# Residue replacements in a nanobody against a Fulvivirga response regulator

A phenylalanine on a β-strand was the only aromatic residue in the site studied here, on a two-component response regulator from Fulvivirga. The site also included an isoleucine, two adjacent helical methionines and several charged side chains.

Target sequence (possibly one domain of the protein): MLVDDNEIDIFINQKILEFNRFAKKLLTFNSGRTALDYLGSSALEDLPEVIFLDLNMPVIDGFRFLYEFSKFPEKIKKKSSIVILTSSDNLRDKEKVKVNVDVIQFLSKPLNDQKVDKIRMMLQKV

Starting nanobody: QWQLVESGGGLVQAGGSLRLSCTASGFTSSDYYTAWYRQTAGNEREWVAFIEPDGDTWYAKSVKGRFTISRDNAKNTVYLQMNSLKPEDTAVYYCATRNLGGTYEDRRTYWGQGTPVTVSS

Predicted complex (target, then binder):
Amino acid sequence: MLVDDNEIDIFINQKILEFNRFAKKLLTFNSGRTALDYLGSSALEDLPEVIFLDLNMPVIDGFRFLYEFSKFPEKIKKKSSIVILTSSDNLRDKEKVKVNVDVIQFLSKPLNDQKVDKIRMMLQKV
Amino acid sequence: QWQLVESGGGLVQAGGSLRLSCTASGFTSSDYYTAWYRQTAGNEREWVAFIEPDGDTWYAKSVKGRFTISRDNAKNTVYLQMNSLKPEDTAVYYCATRNLGGTYEDRRTYWGQGTPVTVSS
Repeated sequence: MLVDDNEIDIFINQKILEFNRFAKKLLTFNSGRTALDYLGSSALEDLPEVIFLDLNMPVIDGFRFLYEFSKFPEKIKKKSSIVILTSSDNLRDKEKVKVNVDVIQFLSKPLNDQKVDKIRMMLQKV
Repeated sequence: QWQLVESGGGLVQAGGSLRLSCTASGFTSSDYYTAWYRQTAGNEREWVAFIEPDGDTWYAKSVKGRFTISRDNAKNTVYLQMNSLKPEDTAVYYCATRNLGGTYEDRRTYWGQGTPVTVSS
């Protein structure tokens, strides 16, 4: 799942994930609200295993998204791991998200083969 | 030969602590990212903790705040300090290392043999 208000960044990162065959199904959302609504209304089997989340979004930014996500039932939260994928290189932002229990990584945009491979290793069930 | 050897597993009561060790031989593990995984019978291995070459650390939700991953470069060893252990932490614990750089074909994952941990209630 990609959550980013920037259509160019969605396109670039979607293509990188598809090229690396990272997921069988890739969902894209251009707002935090529509992504949260999807997570709250979907069957557990339709929930993403990984959410790539931008911090800098209008209306509902990435930090607000994390707060709203934290309120979901444990069954929903156990299904999804959050990877921050943002143009921010701010160490303050990184430290703020590192204390969040749902966040497993902080990455700069765009994705590349090495970043995808790192996430694959962290999530690999072998 | 490149090898990873886990040690420090055993039987412990709930609320107790263990420290696992992952020692590399035949290569310098500080140039690689190292992760701990665990596996219960009949299930897939799940990721537990991750340490990057720059010393940055990341944790799975189920262990965050209780487990700490660290590295001693002089001993070529990565540690997992497990505190406030729960029966749900019972598993075989594996370490794995992987190169961050190079070409895609040069990136290989090396696994240890595993060290069993049992947490009794």

All structures and effects below were predicted by a structural model and, though plausible, have not been verified by measurement. Residues are numbered sequentially along each chain, not by an antibody scheme.

In the starting complex, binder W47, F50 and W58 gathered around target M122, while CDR3 reached target Q114, D117 and M121. Each variant was made from, and compared with, the best design so far, called the baseline. Replacements were always in the binder and were carried forward only where stated.

## 1. N99D + T109D

Neither N99 nor T109, both in CDR3, had a steady contact with the target. Computed binding was essentially unchanged, and the starting design remained the baseline. The aspartates made no lasting contacts either, although binder R98 gained a hydrogen bond to the backbone of target D117. The added charge appeared to be tolerated.

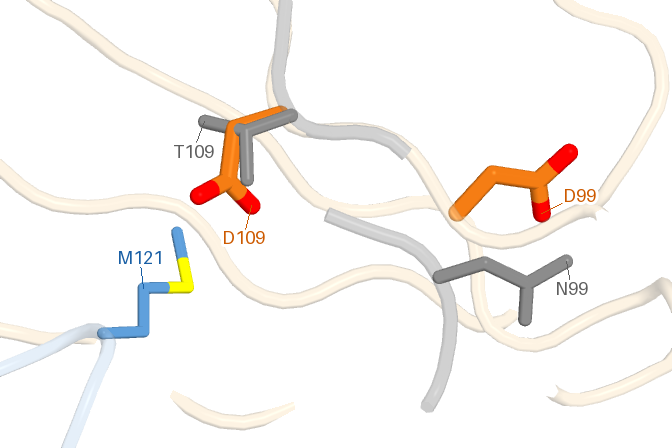
T109D and N99D with target M121, showing old side chains in gray, new ones in orange and the target in blue. Each close-up shows one of several predicted models, with close polar atoms joined by dashes; only those that persist from model to model count as bonds in the text.

## 2. W58I + T97L

W58 in CDR2 lay against target K98, I104, Q105, F106 and M122 and hydrogen-bonded to Q105, while T97 in CDR3 grazed target M121. Computed binding went down sharply. The model could not place the variant reliably. Isoleucine lacks the broad ring and hydrogen-bond donor of tryptophan, a likely cause, though T97L may have contributed.

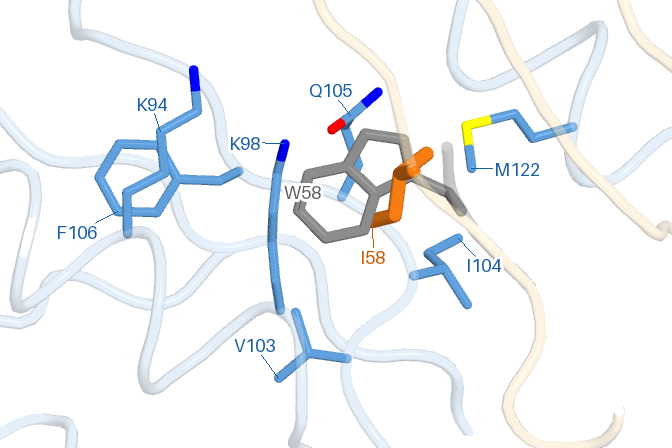
W58I among target K98, I104, Q105, F106 and M122.

## 3. D56W + R98H + G102T

D56 in CDR2 formed salt bridges with target K94 and K98. In CDR3, R98 paired with target D117 and rested on M121, and G102 brushed target Q114. Computed binding went down. W56 lay against target K94, E95 and K98, H98 kept only the methionine contact, and T102 stayed marginal. A new hydrogen bond from binder T57 to target K98 apparently could not offset the lost charge pairs.

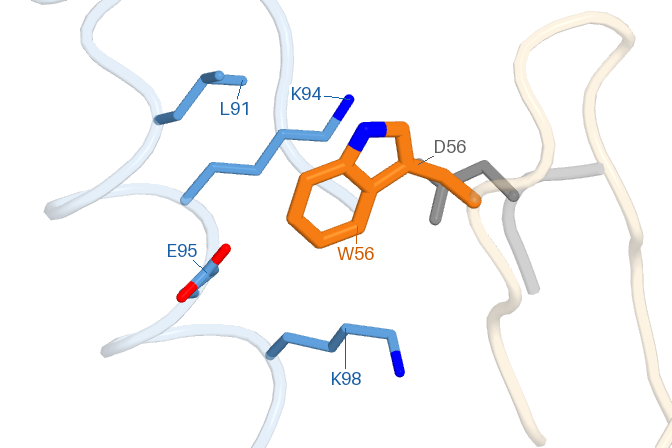
D56W beside target L91, K94, E95 and K98.

## 4. A96I

A96, at the base of CDR3, only just reached target M121. With isoleucine there, computed binding went down. I96 made fuller contact with the methionine, so more contact was not in itself helpful. The bulky, branched side chain may have crowded a space better suited to alanine.

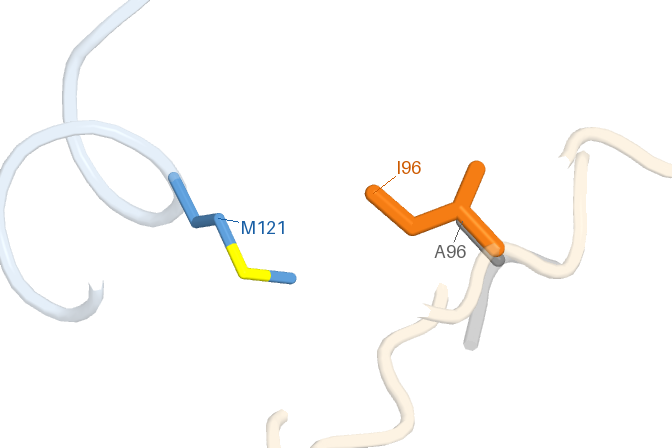
A96I next to target M121.

## 5. F50T + W58M + A96V

F50 in CDR2 rested on target K118 and M122, W58 covered the patch around target F106, and A96 skimmed target M121. A large drop in computed binding followed, and no dependable arrangement of the complex emerged. Removing two aromatic rings probably stripped much of the nonpolar core, but the three effects could not be separated.

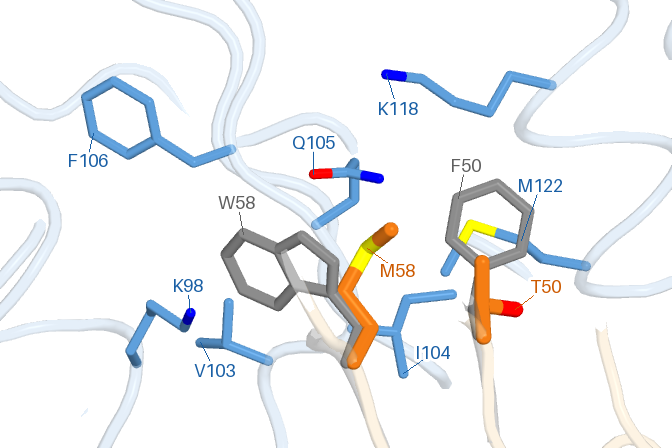
W58M and F50T, laid onto the earlier design's pose, with target residues including I104, F106, K118 and M122.

## 6. Y59A + R98K

Y59 in CDR2 lightly touched target I104, and binder R98 engaged target D117 and M121. Computed binding held about level, leaving the baseline as it was. A59 had no steady contact. The new lysine lay against both of arginine's partners without the salt bridge, suggesting that this bond was dispensable when a long, positive side chain remained.

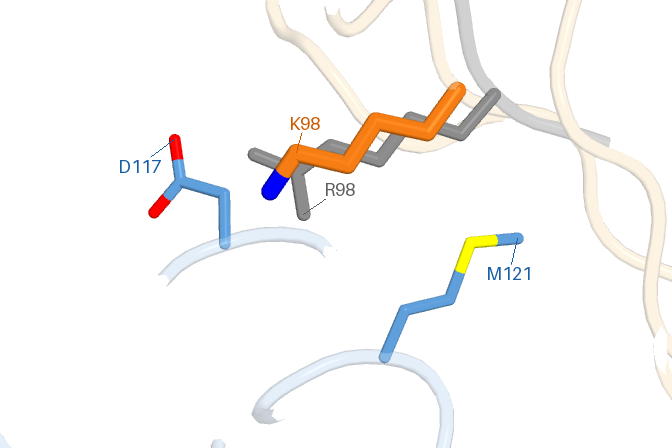
R98K with target D117 and M121.

## 7. W58V + R98D + T109L

W58 spanned the target strand around F106, R98 paired with target D117, and T109 had no stable partner. Computed binding went down steeply, and the variant's position on the target was uncertain. Valine would cover little of the tryptophan's footprint, and an aspartate could repel target D117. Either might account for the loss.

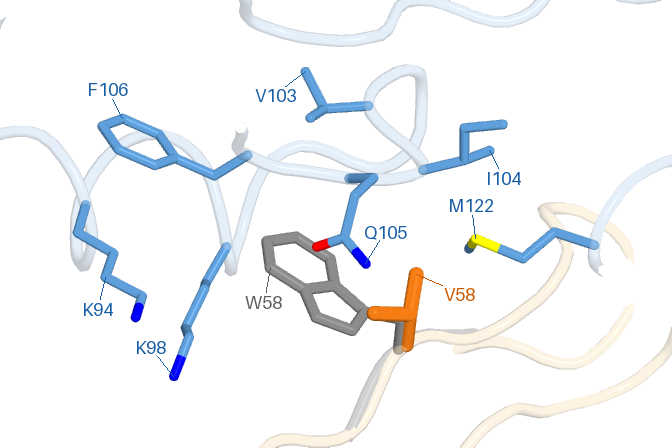
W58V with target K98, I104, Q105, F106 and M122.

## 8. W58Q

This variant replaced only W58, which contacted target K98, I104, Q105, F106 and M122. Computed binding went down by a wide margin, with no reliable bound structure. Here the loss could be assigned to a single position. Glutamine can still donate a hydrogen bond, so the large, flat indole surface was probably what the site needed.

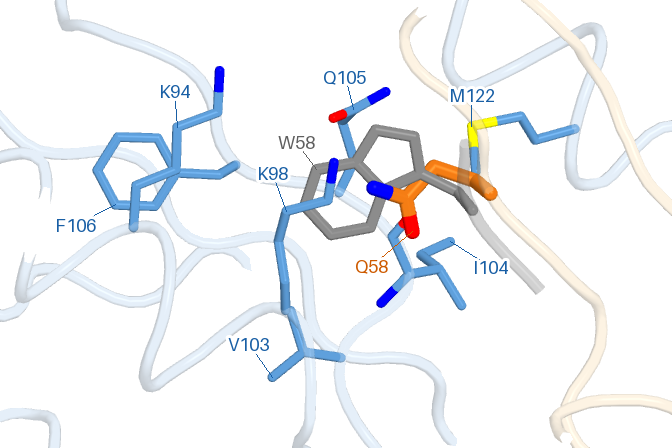
W58Q and surrounding target residues, including I104, Q105, F106 and M122.

## 9. Y33A + R98V + L100Q

Y33 in CDR1 leaned on target K118, R98 bridged to target D117, and the backbone of L100 in CDR3 hydrogen-bonded to target Q114. Together the replacements sent computed binding down. A33 and Q100 had no steady contacts, and V98 retained only target M121. Binder K61 also left target E74 for the backbones of K77 and S80. Weaker polar anchoring of CDR3 was one plausible cause.

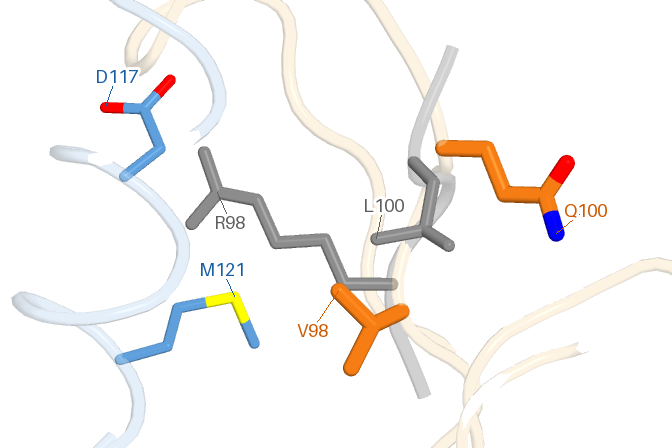
R98V and L100Q with target D117 and M121.

## 10. A35L + D56Q + R98N

A35 in CDR1 grazed target M121, D56 paired with target K94 and K98, and binder R98 paired with target D117. Computed binding went far down. The model settled on no trustworthy placement. Neutralizing charges at two separate parts of the interface may have combined with crowding by the leucine.

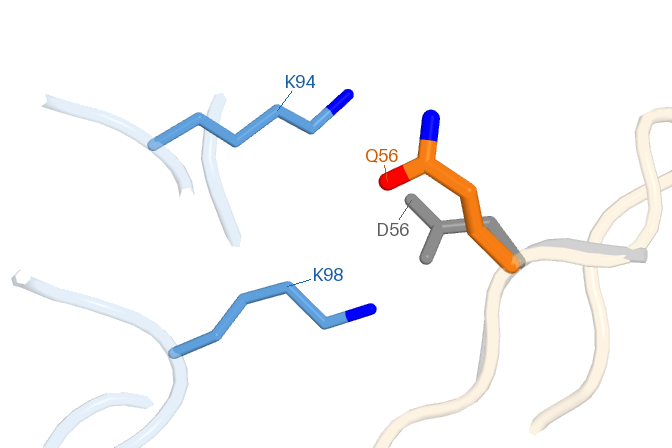
D56Q beside target K94 and K98.

## 11. Y33N + Y104V

Y33 lay against target K118, whereas Y104 in CDR3 had no regular contact. Computed binding went up, and this variant became the baseline. N33 only brushed target K118 and M121, V104 had no steady partner, and binder R98 gained packing against target D117. Removing bulk may have let the loops settle, though neither replacement was tested alone.

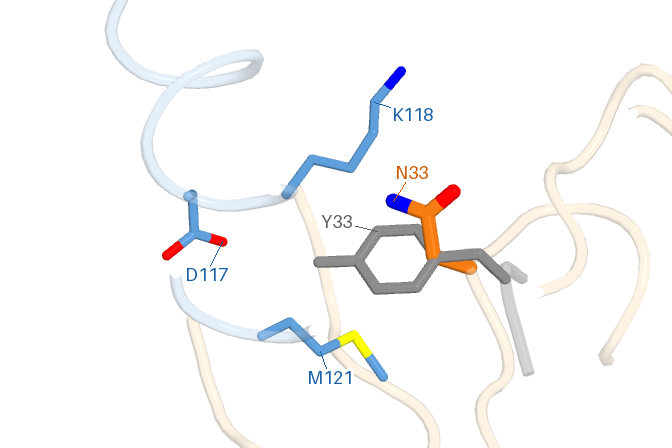
Y33N with target D117, K118 and M121.

## 12. L100V

In the new baseline, L100 of CDR3 rested against target D117. Shortening it to valine brought computed binding up, and the replacement was kept. The backbone of V100 hydrogen-bonded to target Q114, as that of L100 had in the starting design. The smaller, β-branched residue may have favored a loop shape that allowed this bond.

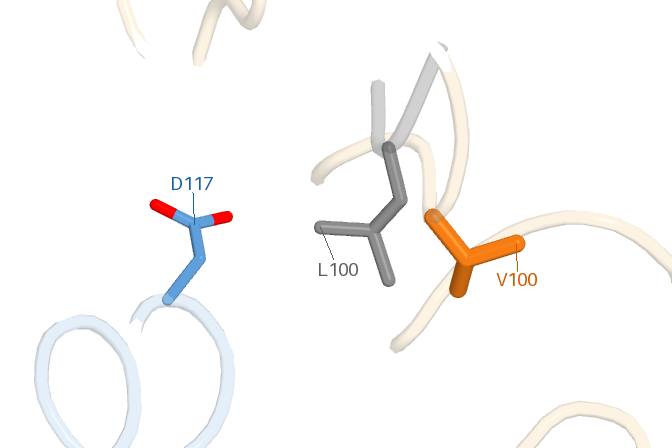
L100V near target D117.

## 13. A96V + G101T + T109H

These CDR3 residues made only glancing contacts, with target M121, Q114 and Q124, respectively. Computed binding went down markedly. V96 and H109 both pressed on target M121, and T101 had no steady contact. Packing was lost between binder E52 and target K118, and between binder W58 and target K94. As with A96I, added bulk near the methionine may have disturbed the fit.

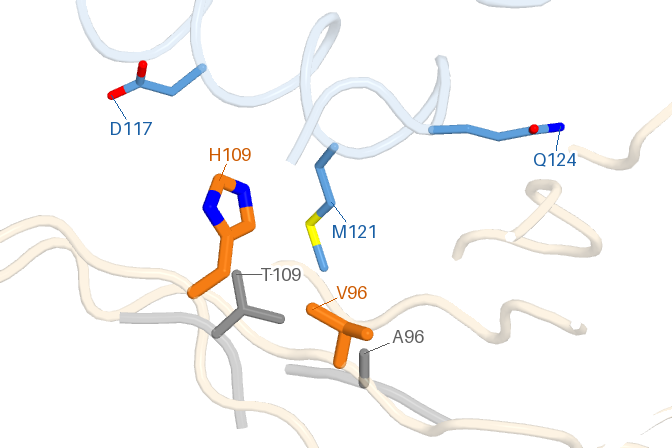
T109H and A96V with target D117, M121 and Q124.

## 14. E52D + R107F

E52 in CDR2 lay along target K118 and formed a salt bridge with it. R107 in CDR3 touched target Q114 and paired with D117. Computed binding went down in this variant. The shorter D52 kept the bridge but not the packing, and F107 found no stable partner. Binder W58 also exchanged contact with target K94 for V103. Lost reach, lost charge or both could explain the decline.

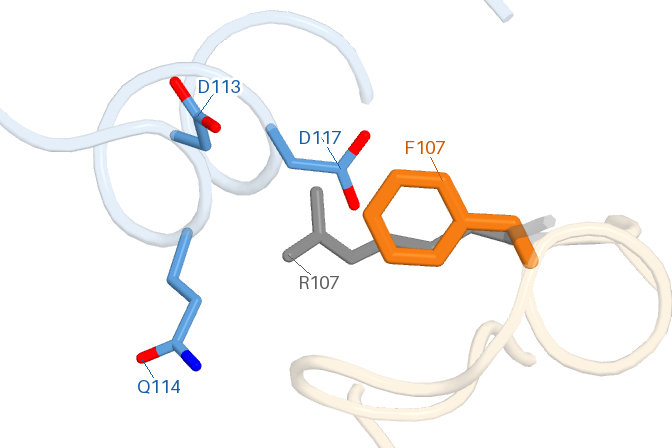
R107F with target D113, Q114 and D117.

## 15. N33E + A35F + D56Q

N33 skimmed target K118 and M121, A35 skimmed the same methionine, and D56 bridged target K94 and K98. The combination moved computed binding down. E33 just reached target K118, F35 lay on target M121, and Q56 made only a hydrogen bond to target K98. Binder F50, E52 and W58 each lost some packing. The missing salt bridges and the bulky ring were both plausible causes.

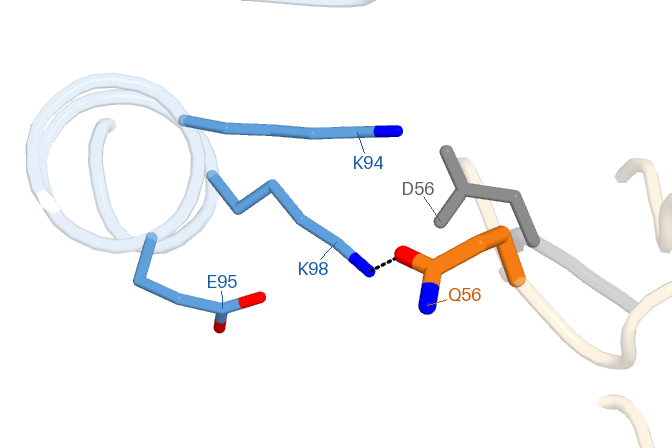
D56Q with target K94, E95 and K98.

## 16. D31N + Y32R + N99D

D31 and Y32 in CDR1 had no persistent contacts, and N99 lightly touched target D117. Computed binding went up, and all three replacements entered the baseline. The new residues added no contacts, while binder W58, R98 and R107 each lost some packing. The contacts therefore did not explain the gain.

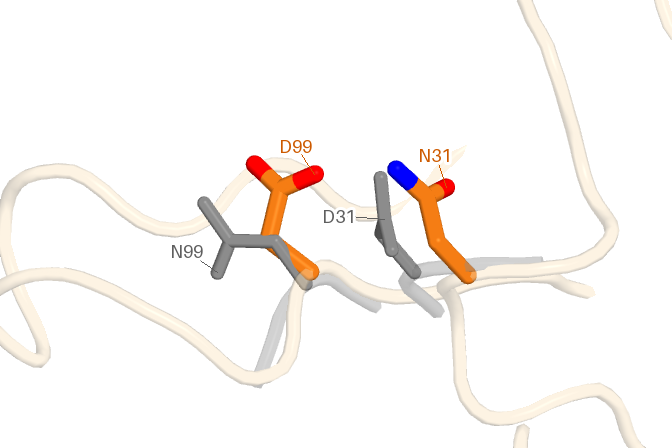
N99D and D31N, with no target residue close enough to be drawn.

## 17. S29L + G101S + T103P

S29 in CDR1 and G101 and T103 in CDR3 all lacked steady target contacts. Computed binding went up, making this variant the baseline. None of the new residues engaged the target consistently, and binder K64 lost a hydrogen bond to the backbone of target V103. Serine and proline may have stiffened CDR3, but the interface offered no direct explanation.

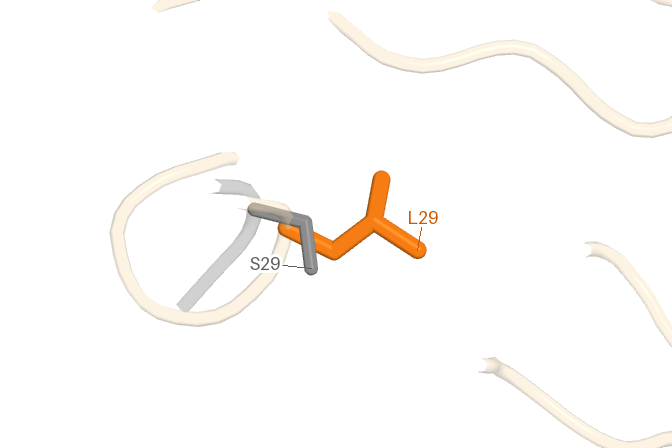
S29L, with no target residue near enough to show.

## 18. N33L + W58E + R107W

N33 now rested on target M121, W58 covered the patch around target F106, and R107 paired with target D117. Computed binding went down heavily, and the complex could not be modelled with confidence. Putting a carboxylate on a largely nonpolar patch was probably costly, in keeping with the other W58 variants, although the accompanying replacements may have added to the loss.

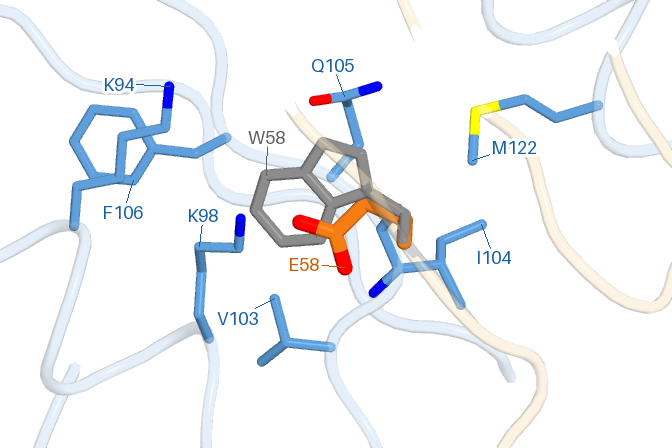
W58E, laid onto the earlier design's pose, with target residues including K98, I104, F106 and M122.

## The final design

Variant 17 was the best overall, carrying S29L + D31N + Y32R + Y33N + N99D + L100V + G101S + T103P + Y104V.

Final sequence: QWQLVESGGGLVQAGGSLRLSCTASGFTLSNRNTAWYRQTAGNEREWVAFIEPDGDTWYAKSVKGRFTISRDNAKNTVYLQMNSLKPEDTAVYYCATRDVSGPVEDRRTYWGQGTPVTVSS

Its computed binding was far above that of the starting design, and its interface was predicted with confidence. The aromatic core was retained. In this model, binder V104 also lay against target D113, Q114 and D117, and framework Y37 and R45 touched target Q124.

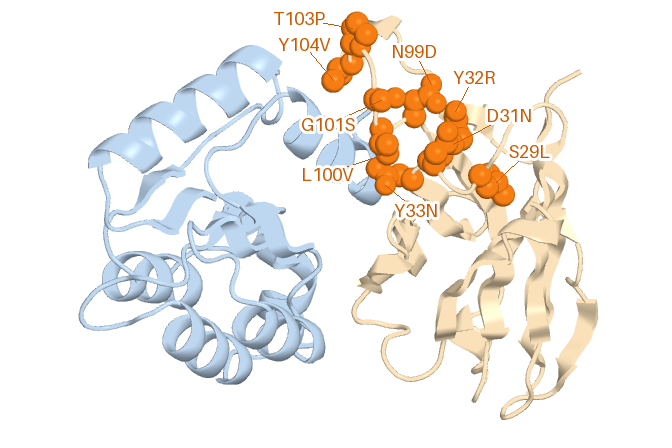
The whole final complex, with the target in pale blue, the binder in pale orange and side chains that differ from the start as orange spheres.

## What the target wants from a binder

Above all, the predictions favored tryptophan at binder position 58, covering target K98, I104, Q105, F106 and M122, with aromatic W47 and F50 of the binder alongside. Every variant lacking W58 lost much of its computed binding.

Around this core they favored complementary charges: binder D56 for target K94 and K98, binder E52 for target K118, and binder R98 and R107 for target D117, with lysine tolerated at binder position 98. These preferences were inferred from combined replacements. Framework Y37, K61 and K64 supplied further polar contacts but were never varied.

Near target M121, the predictions favored small residues at binder positions 35 and 96, most clearly alanine at 96. The gains came from CDR1 and CDR3, where only valine at position 100 could be credited individually. The changes to avoid, on this evidence, were shrinking the aromatic core, neutralizing the surrounding charge pairs and adding bulk against target M121.